Q: The target is a DUF7674 family protein from Listeria.

Target sequence: MELHYETINLTVDEIFPEINKYTKSSEQKKLSAELGDSPYFYFPALWMLLNLTLTEKDFNNTLRDRIFTFMEEMAISEDKRVVELVTVEMLEPIFGLDFETYQEVTKKFLLSHVKRFIKSKKSFLKSQIIYYDLINQLF

Starting nanobody, numbered sequentially along the chain: QVQLQESGGGLVQAGGSLRLSCKASGITFRIMYMTWYRQAPGKERELVALIFRGGIPKTVDSVKGRFTISRDNVQNTVYLEMNNLKPEDTAVYYCNAFLSNENRNYWGQGTQVTVSS

Computed backbone of the complex, before any changes:
């Protein structure tokens, strides 16, 4: 699928109607009404939906797989703004998952380009990630 | 589990400039975007600007061209540069961080900006 920055919010609405069930739509609507719309408003909600598929037992494995497939499609886009969008809004927050979930995601669900991204960032963020994980385990 | 600390407020003459700072600490990888709000005495709190994790800024029309929001990911700090300040900009300015994996907003304590004519 060819993805473009200018239309990606329409693509997300078409592909993921579930986003309306799991978003804080009144807050997001207020922000976009006052600030103008942006593709960046859609992805915190998509991330929250993905997080539910990872943390709720047997919640929706099909939806989870569809979201990871979409992230891979974004990561290989020729539109660099699409690649930046998925990188900052979907891939970087993976490092904020609890350790068990992070391991499961990196082992089982990432596709080739997204997996390569995570591996390249892991060594760069090693000290921060290890410290963060340790603090979470102690508290 | 994020703490926010605003700084940089104060008294300034109309036409002057200030830079507000909001330093985030705690589990900052979970922050999806950060927002500045302001509240004048006797008025409702109003949105001023937002910056996404990737650094994409948004500002409301009433401050466009005068206020700029930016971030420093190394220091986990968001800035609001305010230029050509007017008495109507007088307010307590609040920083807010949204954490989508918790569906939760965290607020700072606020910093006073006073613009004299």
């Amino acid at each position: 699928m060819e993805l473009h920055y200018e239309t990606i919010n329409l693509t997300v609405d078409e592909i993921f109607p579930e986003i309306n069930k799991y978003t804080k739509s009144s807050e997001q609507k207020k922000l976009s009404a006052e600030l103008g719309d942006s593709p960046y408003f859609y992805f915190p909600a998509l991330w929250m939906l993905l997080n539910l598929t990872l943390t709720e037992k047997d919640f929706n494995n099909t939806l989870r797989d569809r979201i990871f497939t979409f992230m891979e499609e974004m990561a290989i886009s020729e539109d660099k703004r699409v690649v930046e969008l998925v990188t900052v809004e979907m891939l970087e927050p993976i490092f904020g998952l609890d350790f068990e979930t992070y391991q499961e995601v990196t082992k089982k669900f990432l596709l080739s380009h997204v997996k390569r991204f995570i591996k390249s960032k892991k060594s760069f963020l090693k000290s921060q990630i290890i410290y963060y994980d340790l603090i979470n385990q102690l508290f | 589990q994020v703490q926010l600390q605003e700084s940089g407020g104060g008294l300034v003459q109309a036409g002057g400039s200030l830079r507000l700072s909001c330093k985030a600490s705690g589990i900052t990888f979970r922050i999806m975007y950060m927002t500045w709000y302001r509240q004048a005495p006797g008025k409702e709190r109003e949105l001023v600007a937002l910056i996404f994790r990737g650094g994409i800024p948004k500002t409301v029309d009433s401050v466009k061209g005068r206020f700029t929001i930016s971030r420093d990911n190394v220091q986990n700090t968001v800035y609001l540069e305010m230029n050509n300040l007017k008495p109507e900009d007088t307010a307590v300015y609040y920083c807010n961080a949204f954490l989508s994996n918790e569906n939760r907003n965290y607020w700072g304590q606020g910093t006073q900006v006073t613009v004299s004519s």

A: Every structure and outcome here comes from prediction, so nothing said about binding is a measurement.

Q: What happens on changing the binder's Tyr33 to Phe? This CDR1 tyrosine rests against the target's Leu31 and Pro44.

A: The mutant ranks worse than the starting design, which remains the baseline. Its placement is too uncertain to read contacts from. Only a hydroxyl is removed, so that group probably matters.

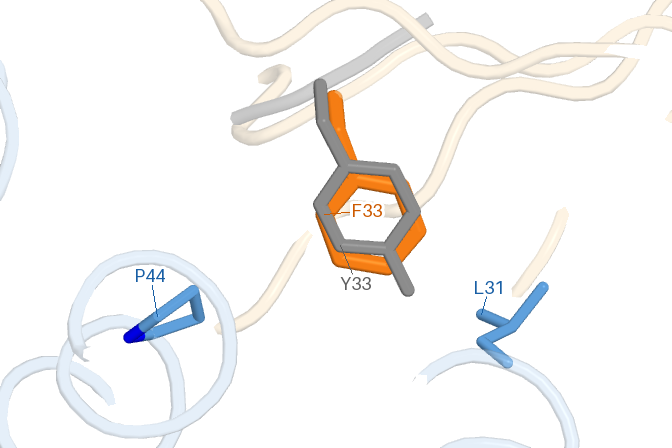
Tyr33 to Phe near Leu31 and Pro44, with the old side chain gray, the new one orange and target residues blue. Here and below, any dashes link polar atoms that lie close in one sampled model; the discussion ignores those that don't recur across predictions.

Q: What about Arg30 to Phe in CDR1, where the arginine hydrogen-bonds to the backbone of the target's Gly96?

A: Predicted affinity is higher, and this becomes the baseline. Phe30 lies against the target's Trp47, Pro93 and Gly96, while the binder's Phe29 and Phe52 also gain contacts. Covering this largely nonpolar patch with a ring seems worth more than the hydrogen bond.

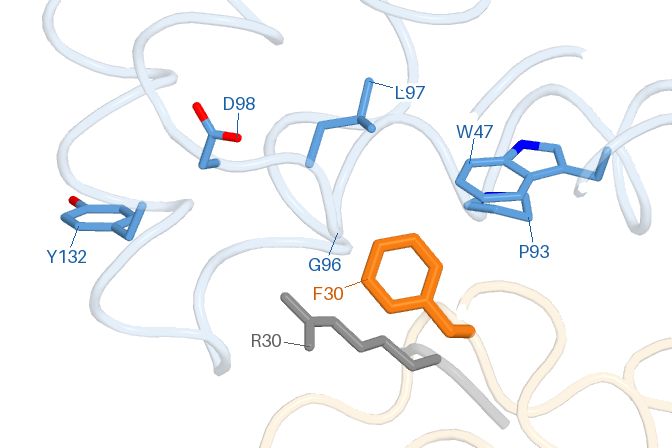
Arg30 to Phe beside the target's Trp47, Pro93, Gly96 and Leu97.

Q: Next come Gly54 to Ala in CDR2 and Leu99 to Val in CDR3. The glycine grazes the target's Glu84 and Val88; the leucine makes no lasting contact.

A: The pair is predicted to improve binding, and both changes carry forward. Ala54 meets the target's Tyr40 and Val88, while Val99 stays off the interface. The added methyl may fill a small hydrophobic gap, but neither change is tested alone.

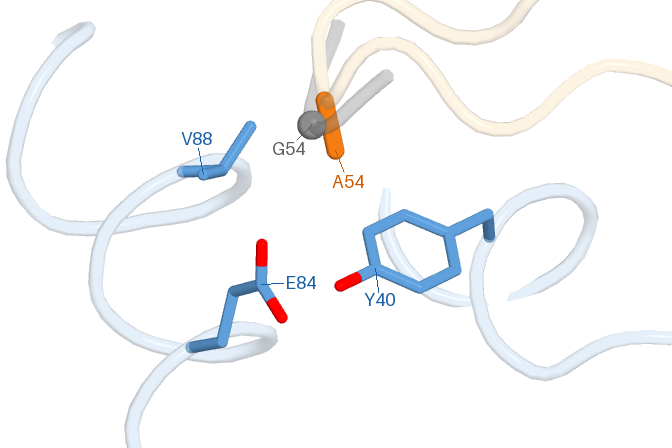
Gly54 to Ala with the target's Tyr40, Glu84 and Val88.

Q: How do Ile56 to Val in CDR2 and Asn101 to Leu in CDR3 fare together? The original residues touch the target's Tyr40 and Asn51, respectively.

A: This mutant is inferior by the score and is dropped. Both contacts persist, but the binder's Phe30 loses the target's Pro93. A shorter side chain against Tyr40, or a nonpolar one beside polar Asn51, could be responsible.

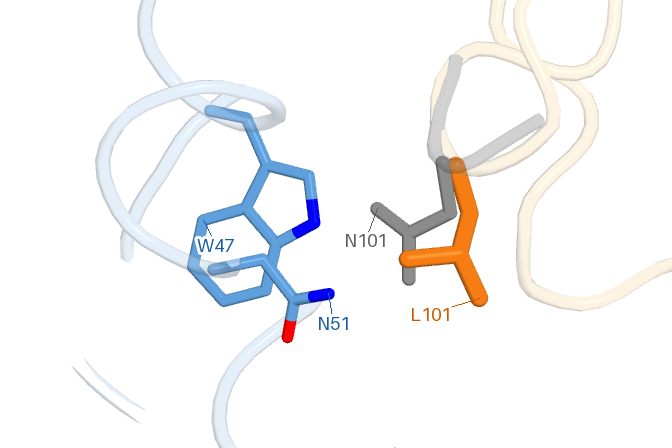
Asn101 to Leu near the target's Trp47 and Asn51.

Q: And Leu50 to Phe? In this baseline, the CDR2 leucine nestles against the target's Leu35 and Phe41.

A: Predicted affinity is far lower, so leucine stays. No dependable binding position emerges. The site is hydrophobic, but a rigid ring may not fit where a branched side chain does.

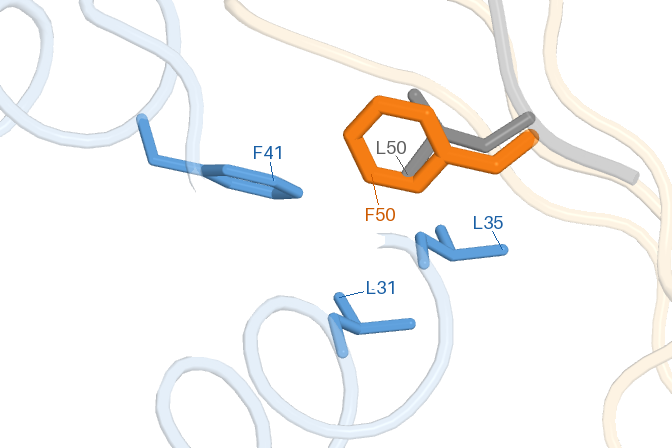
Leu50 to Phe among the target's Leu31, Leu35 and Phe41.

Q: Phe52, also in CDR2, contacts the target's Ser38, Tyr40 and Phe41. What does Phe52 to Ser do?

A: It ranks far worse, and the baseline holds. The modelled complex is unreliable, but a small polar residue would presumably leave the two target rings without their nonpolar partner.

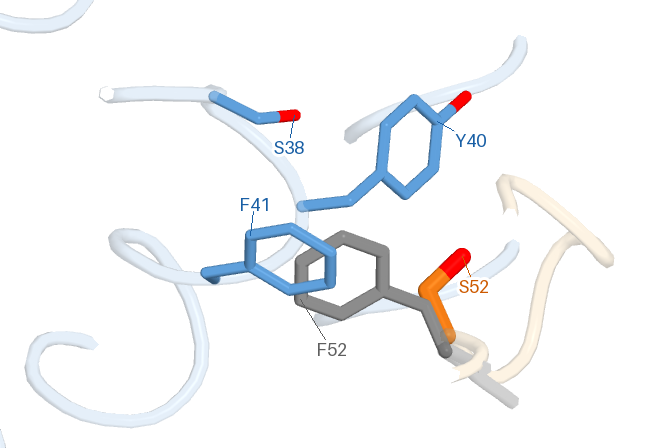
Phe52 to Ser next to the target's Ser38, Tyr40 and Phe41.

Q: What of Asn103 to Trp in CDR3, where the asparagine touches only the target's Met48?

A: This change is expected to enhance affinity and joins the baseline. Trp103 spans the target's Tyr22, Pro44, Ala45 and Met48, and the binder's Tyr33 gains a hydrogen bond to the target's Gln28. The broad indole likely buries nonpolar surface that asparagine cannot reach.

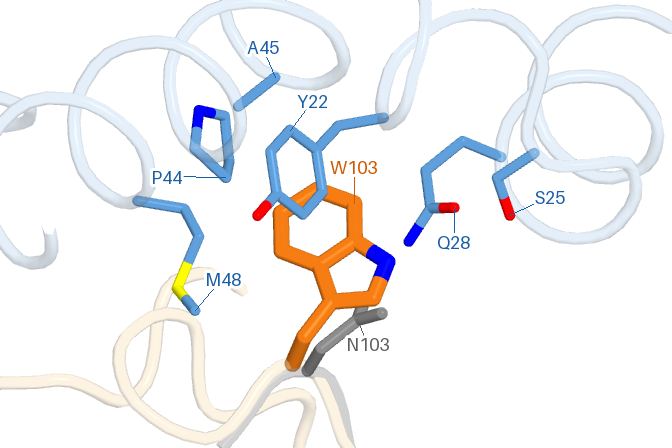
Asn103 to Trp with the target's Tyr22, Pro44, Ala45 and Met48.

Q: Back at the residue facing the target's Ser38, Tyr40 and Phe41, how does Phe52 to Tyr compare?

A: It is predicted to impair binding severely, so phenylalanine stays. Tyr52 keeps all three partners, and the contacts don't explain the drop. Perhaps the site accommodates a hydroxyl poorly.

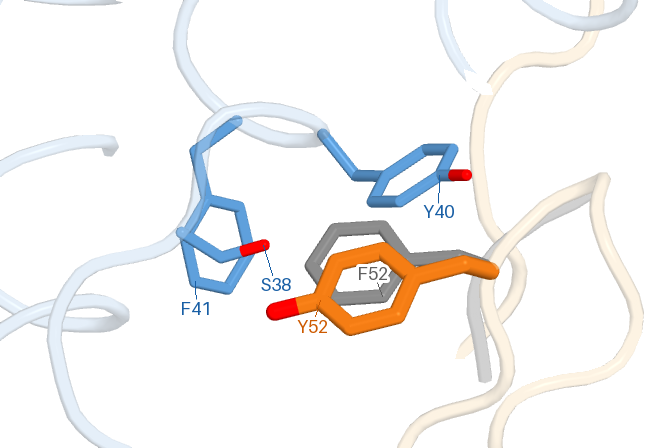
Phe52 to Tyr beside the target's Ser38, Tyr40 and Phe41.

Q: In CDR3, Phe98 leans on the target's Pro44. What follows from Phe98 to His?

A: Predicted affinity is lower, and the change is set aside. His98 only brushes Pro44, and the binder's Tyr33 loses both its hydrogen bond to the target's Gln28 and its contact with Leu31. The smaller, more polar ring may cover the proline less well and give Tyr33 less support.

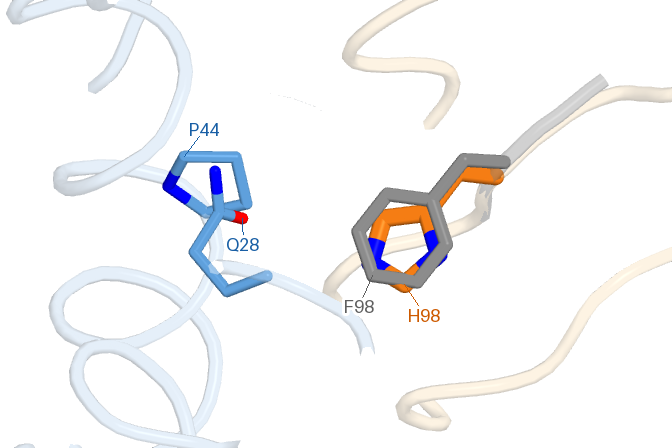
Phe98 to His near the target's Gln28 and Pro44.

Q: What about Phe98 to Thr with Ser100 to Met? Both CDR3 residues start against the target's Pro44.

A: The combination ranks worse and is not kept. Thr98 has no stable target contact. Met100 reaches the target's Pro44, Trp47 and Pro93, but the binder's Met32 loses the last two. Removing the ring may hurt, as with histidine, though the two effects cannot be separated.

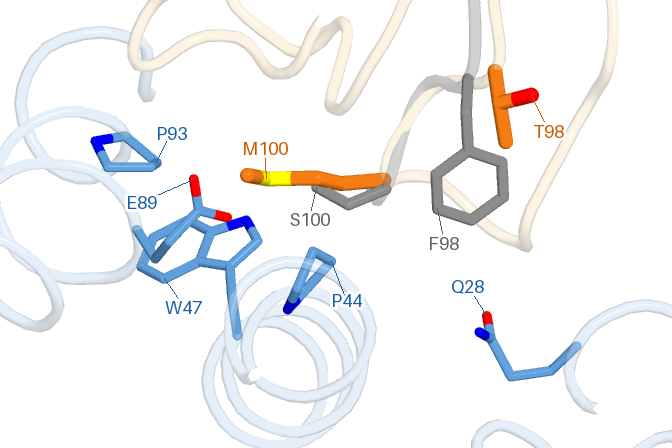
Ser100 to Met and Phe98 to Thr around the target's Pro44, Trp47 and Pro93.

Q: With Trp103 in the binder, Leu50 touches the target's Leu31, Leu35 and Phe41. How does Leu50 to Phe fare in this setting?

A: It is again far inferior by the score, leaving the baseline intact. Phe50 keeps Leu35 and Phe41 but not Leu31. In CDR3, the binder's Phe98 loses the target's Pro44, and Asn105 its hydrogen bond to the target's Glu27. The ring may nudge the whole binder out of position.

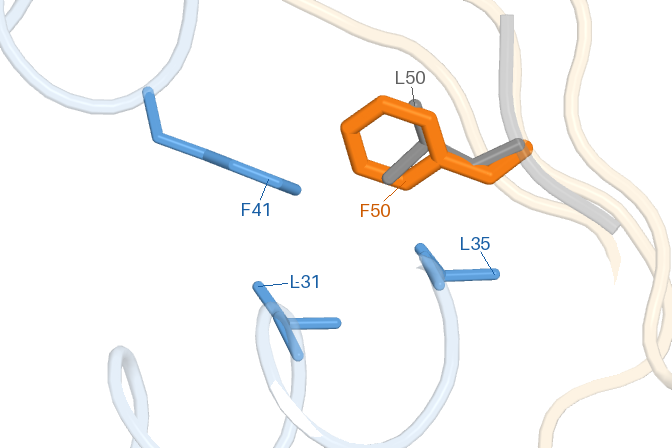
Leu50 to Phe facing the target's Leu31, Leu35 and Phe41.

Q: And Phe29 to Leu in CDR1, where the ring sits against the target's Phe95 and Gly96?

A: Predicted affinity is about the same, and the baseline keeps phenylalanine. Leu29 only skims the target's Glu92, Pro93, Phe95 and Gly96, and the binder's Tyr33 loses its hydrogen bond. Close contact at position 29 apparently contributes little.

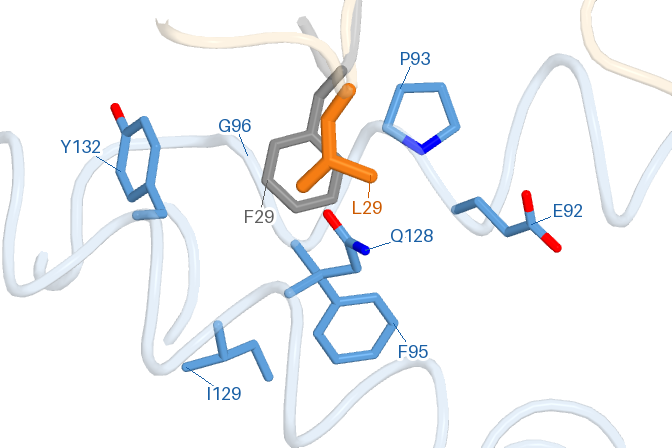
Phe29 to Leu near the target's Glu92, Pro93, Phe95 and Gly96.

Q: What if Phe30 to Met accompanies Leu50 to Phe? Phe30 covers the target's Trp47, Pro93, Gly96 and Leu97; Leu50 meets its Leu31, Leu35 and Phe41.

A: The pair is expected to reduce affinity sharply, and neither change is retained. The binder cannot be placed with confidence. Phe50 alone already ranks far worse, so this says little about methionine.

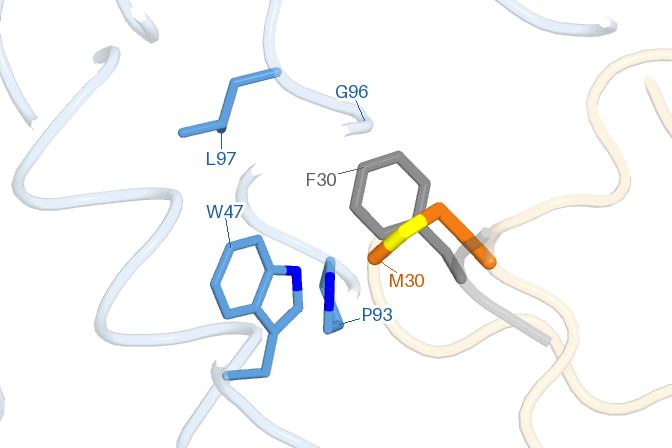
Phe30 to Met with the target's Trp47, Pro93, Gly96 and Leu97.

Q: How about Leu50 to Tyr with Ser100 to Gly? The leucine has those same three partners, and the serine touches the target's Pro44.

A: This mutant ranks far worse and is discarded. Tyr50 misses the target's Leu31, Gly100 makes only faint contacts, and the binder's Tyr33 loses its hydrogen bond. That fits an aromatic ring being too bulky at position 50, although glycine may contribute.

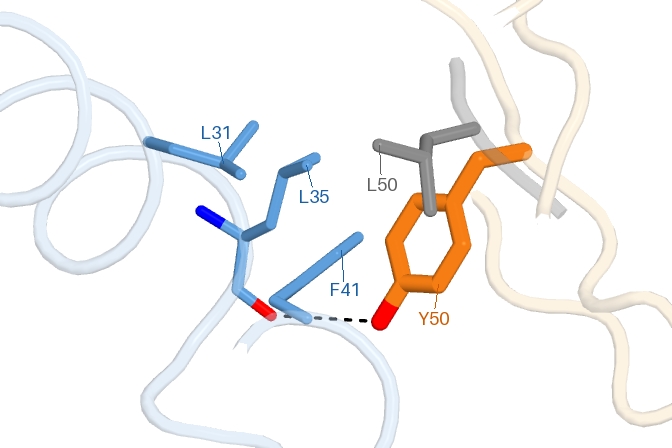
Leu50 to Tyr among the target's Leu31, Leu35 and Phe41.

Q: What does Ser100 to Leu do alone, replacing that serine beside the target's Pro44?

A: The ranking is essentially unchanged, so serine remains. Leu100 reaches the target's Pro44, Trp47 and Pro93, while the binder's Met32 loses the first two. Much like methionine at position 100, leucine seems to take over surface that is already covered.

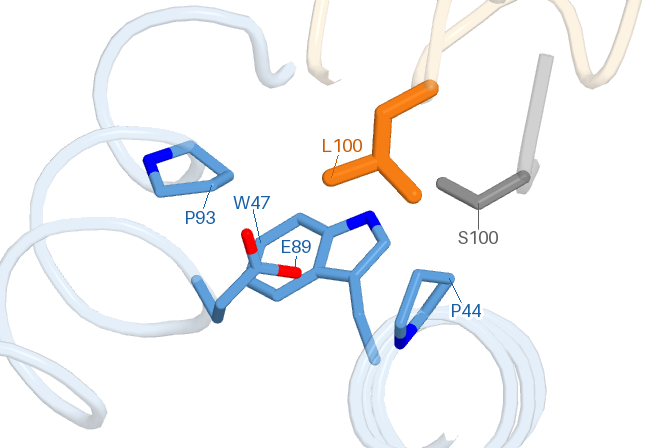
Ser100 to Leu beside the target's Pro44, Trp47 and Pro93.

Q: And Phe52 to Asp with Arg53 to Lys in CDR2? Phe52 meets the target's Ser38, Tyr40 and Phe41. Arg53 touches the target's Val88, hydrogen-bonds to its backbone and forms a salt bridge with Glu92.

A: Predicted affinity is much lower, and the baseline stands. Asp52 retains only Tyr40, and Lys53 touches Val88 without either polar bond. The binder's Ala54 and Ile56 lose contacts too. A charge against aromatic rings is probably costly, as may be the loss of arginine's bonds, but their shares are unknown.

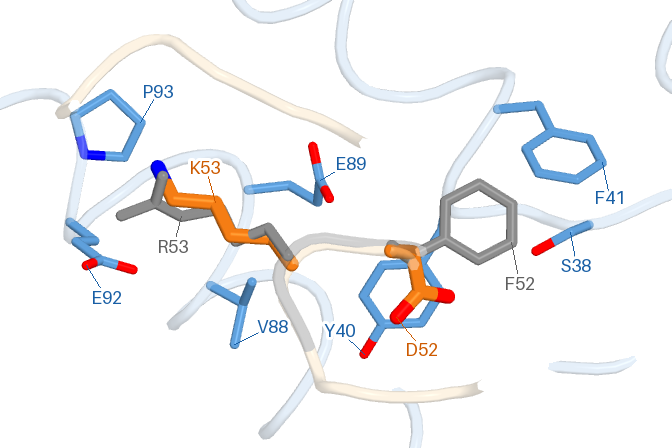
Arg53 to Lys and Phe52 to Asp with the target's Tyr40, Phe41, Val88 and Glu92.

Q: Which design is best overall?

A: The one combining Arg30 to Phe, Gly54 to Ala, Leu99 to Val and Asn103 to Trp. It ranks far better than the start, with a confidently predicted interface.

Its sequence: QVQLQESGGGLVQAGGSLRLSCKASGITFFIMYMTWYRQAPGKERELVALIFRAGIPKTVDSVKGRFTISRDNVQNTVYLEMNNLKPEDTAVYYCNAFVSNEWRNYWGQGTQVTVSS

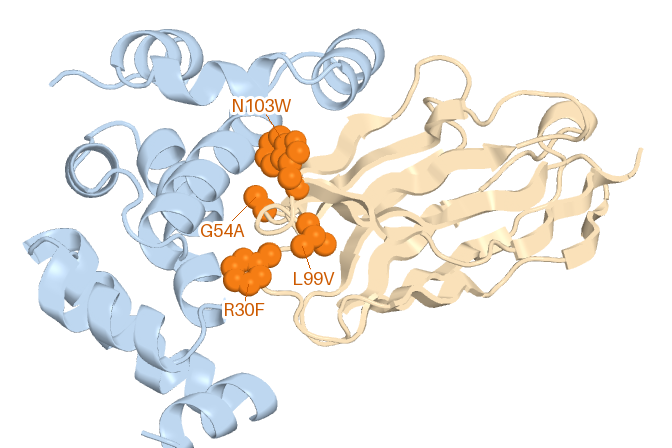
The final complex, with the target pale blue, the binder pale orange and side chains that differ from the start as orange spheres.

Q: What does this target want from a binder?

A: The predictions favor large aromatic side chains on its open nonpolar patches: Phe30 over the target's Trp47 and Pro93, and Trp103 across its Tyr22, Pro44, Ala45 and Met48.

Elsewhere they favor a precise fit: Leu50 against the target's Leu31, Leu35 and Phe41, Phe52 against its Tyr40 and Phe41, and Phe98 on its Pro44. The binder's Tyr33 is best left with the hydroxyl that can reach the target's Gln28. Arg53, paired with the target's Glu92, and the small Ala54 belong to the best design, though neither is tested alone.

Positions 29 and 100 tolerate leucine without predicted gain. The changes to avoid are aromatic rings at 50, polar groups at 52 and smaller, more polar residues at 98.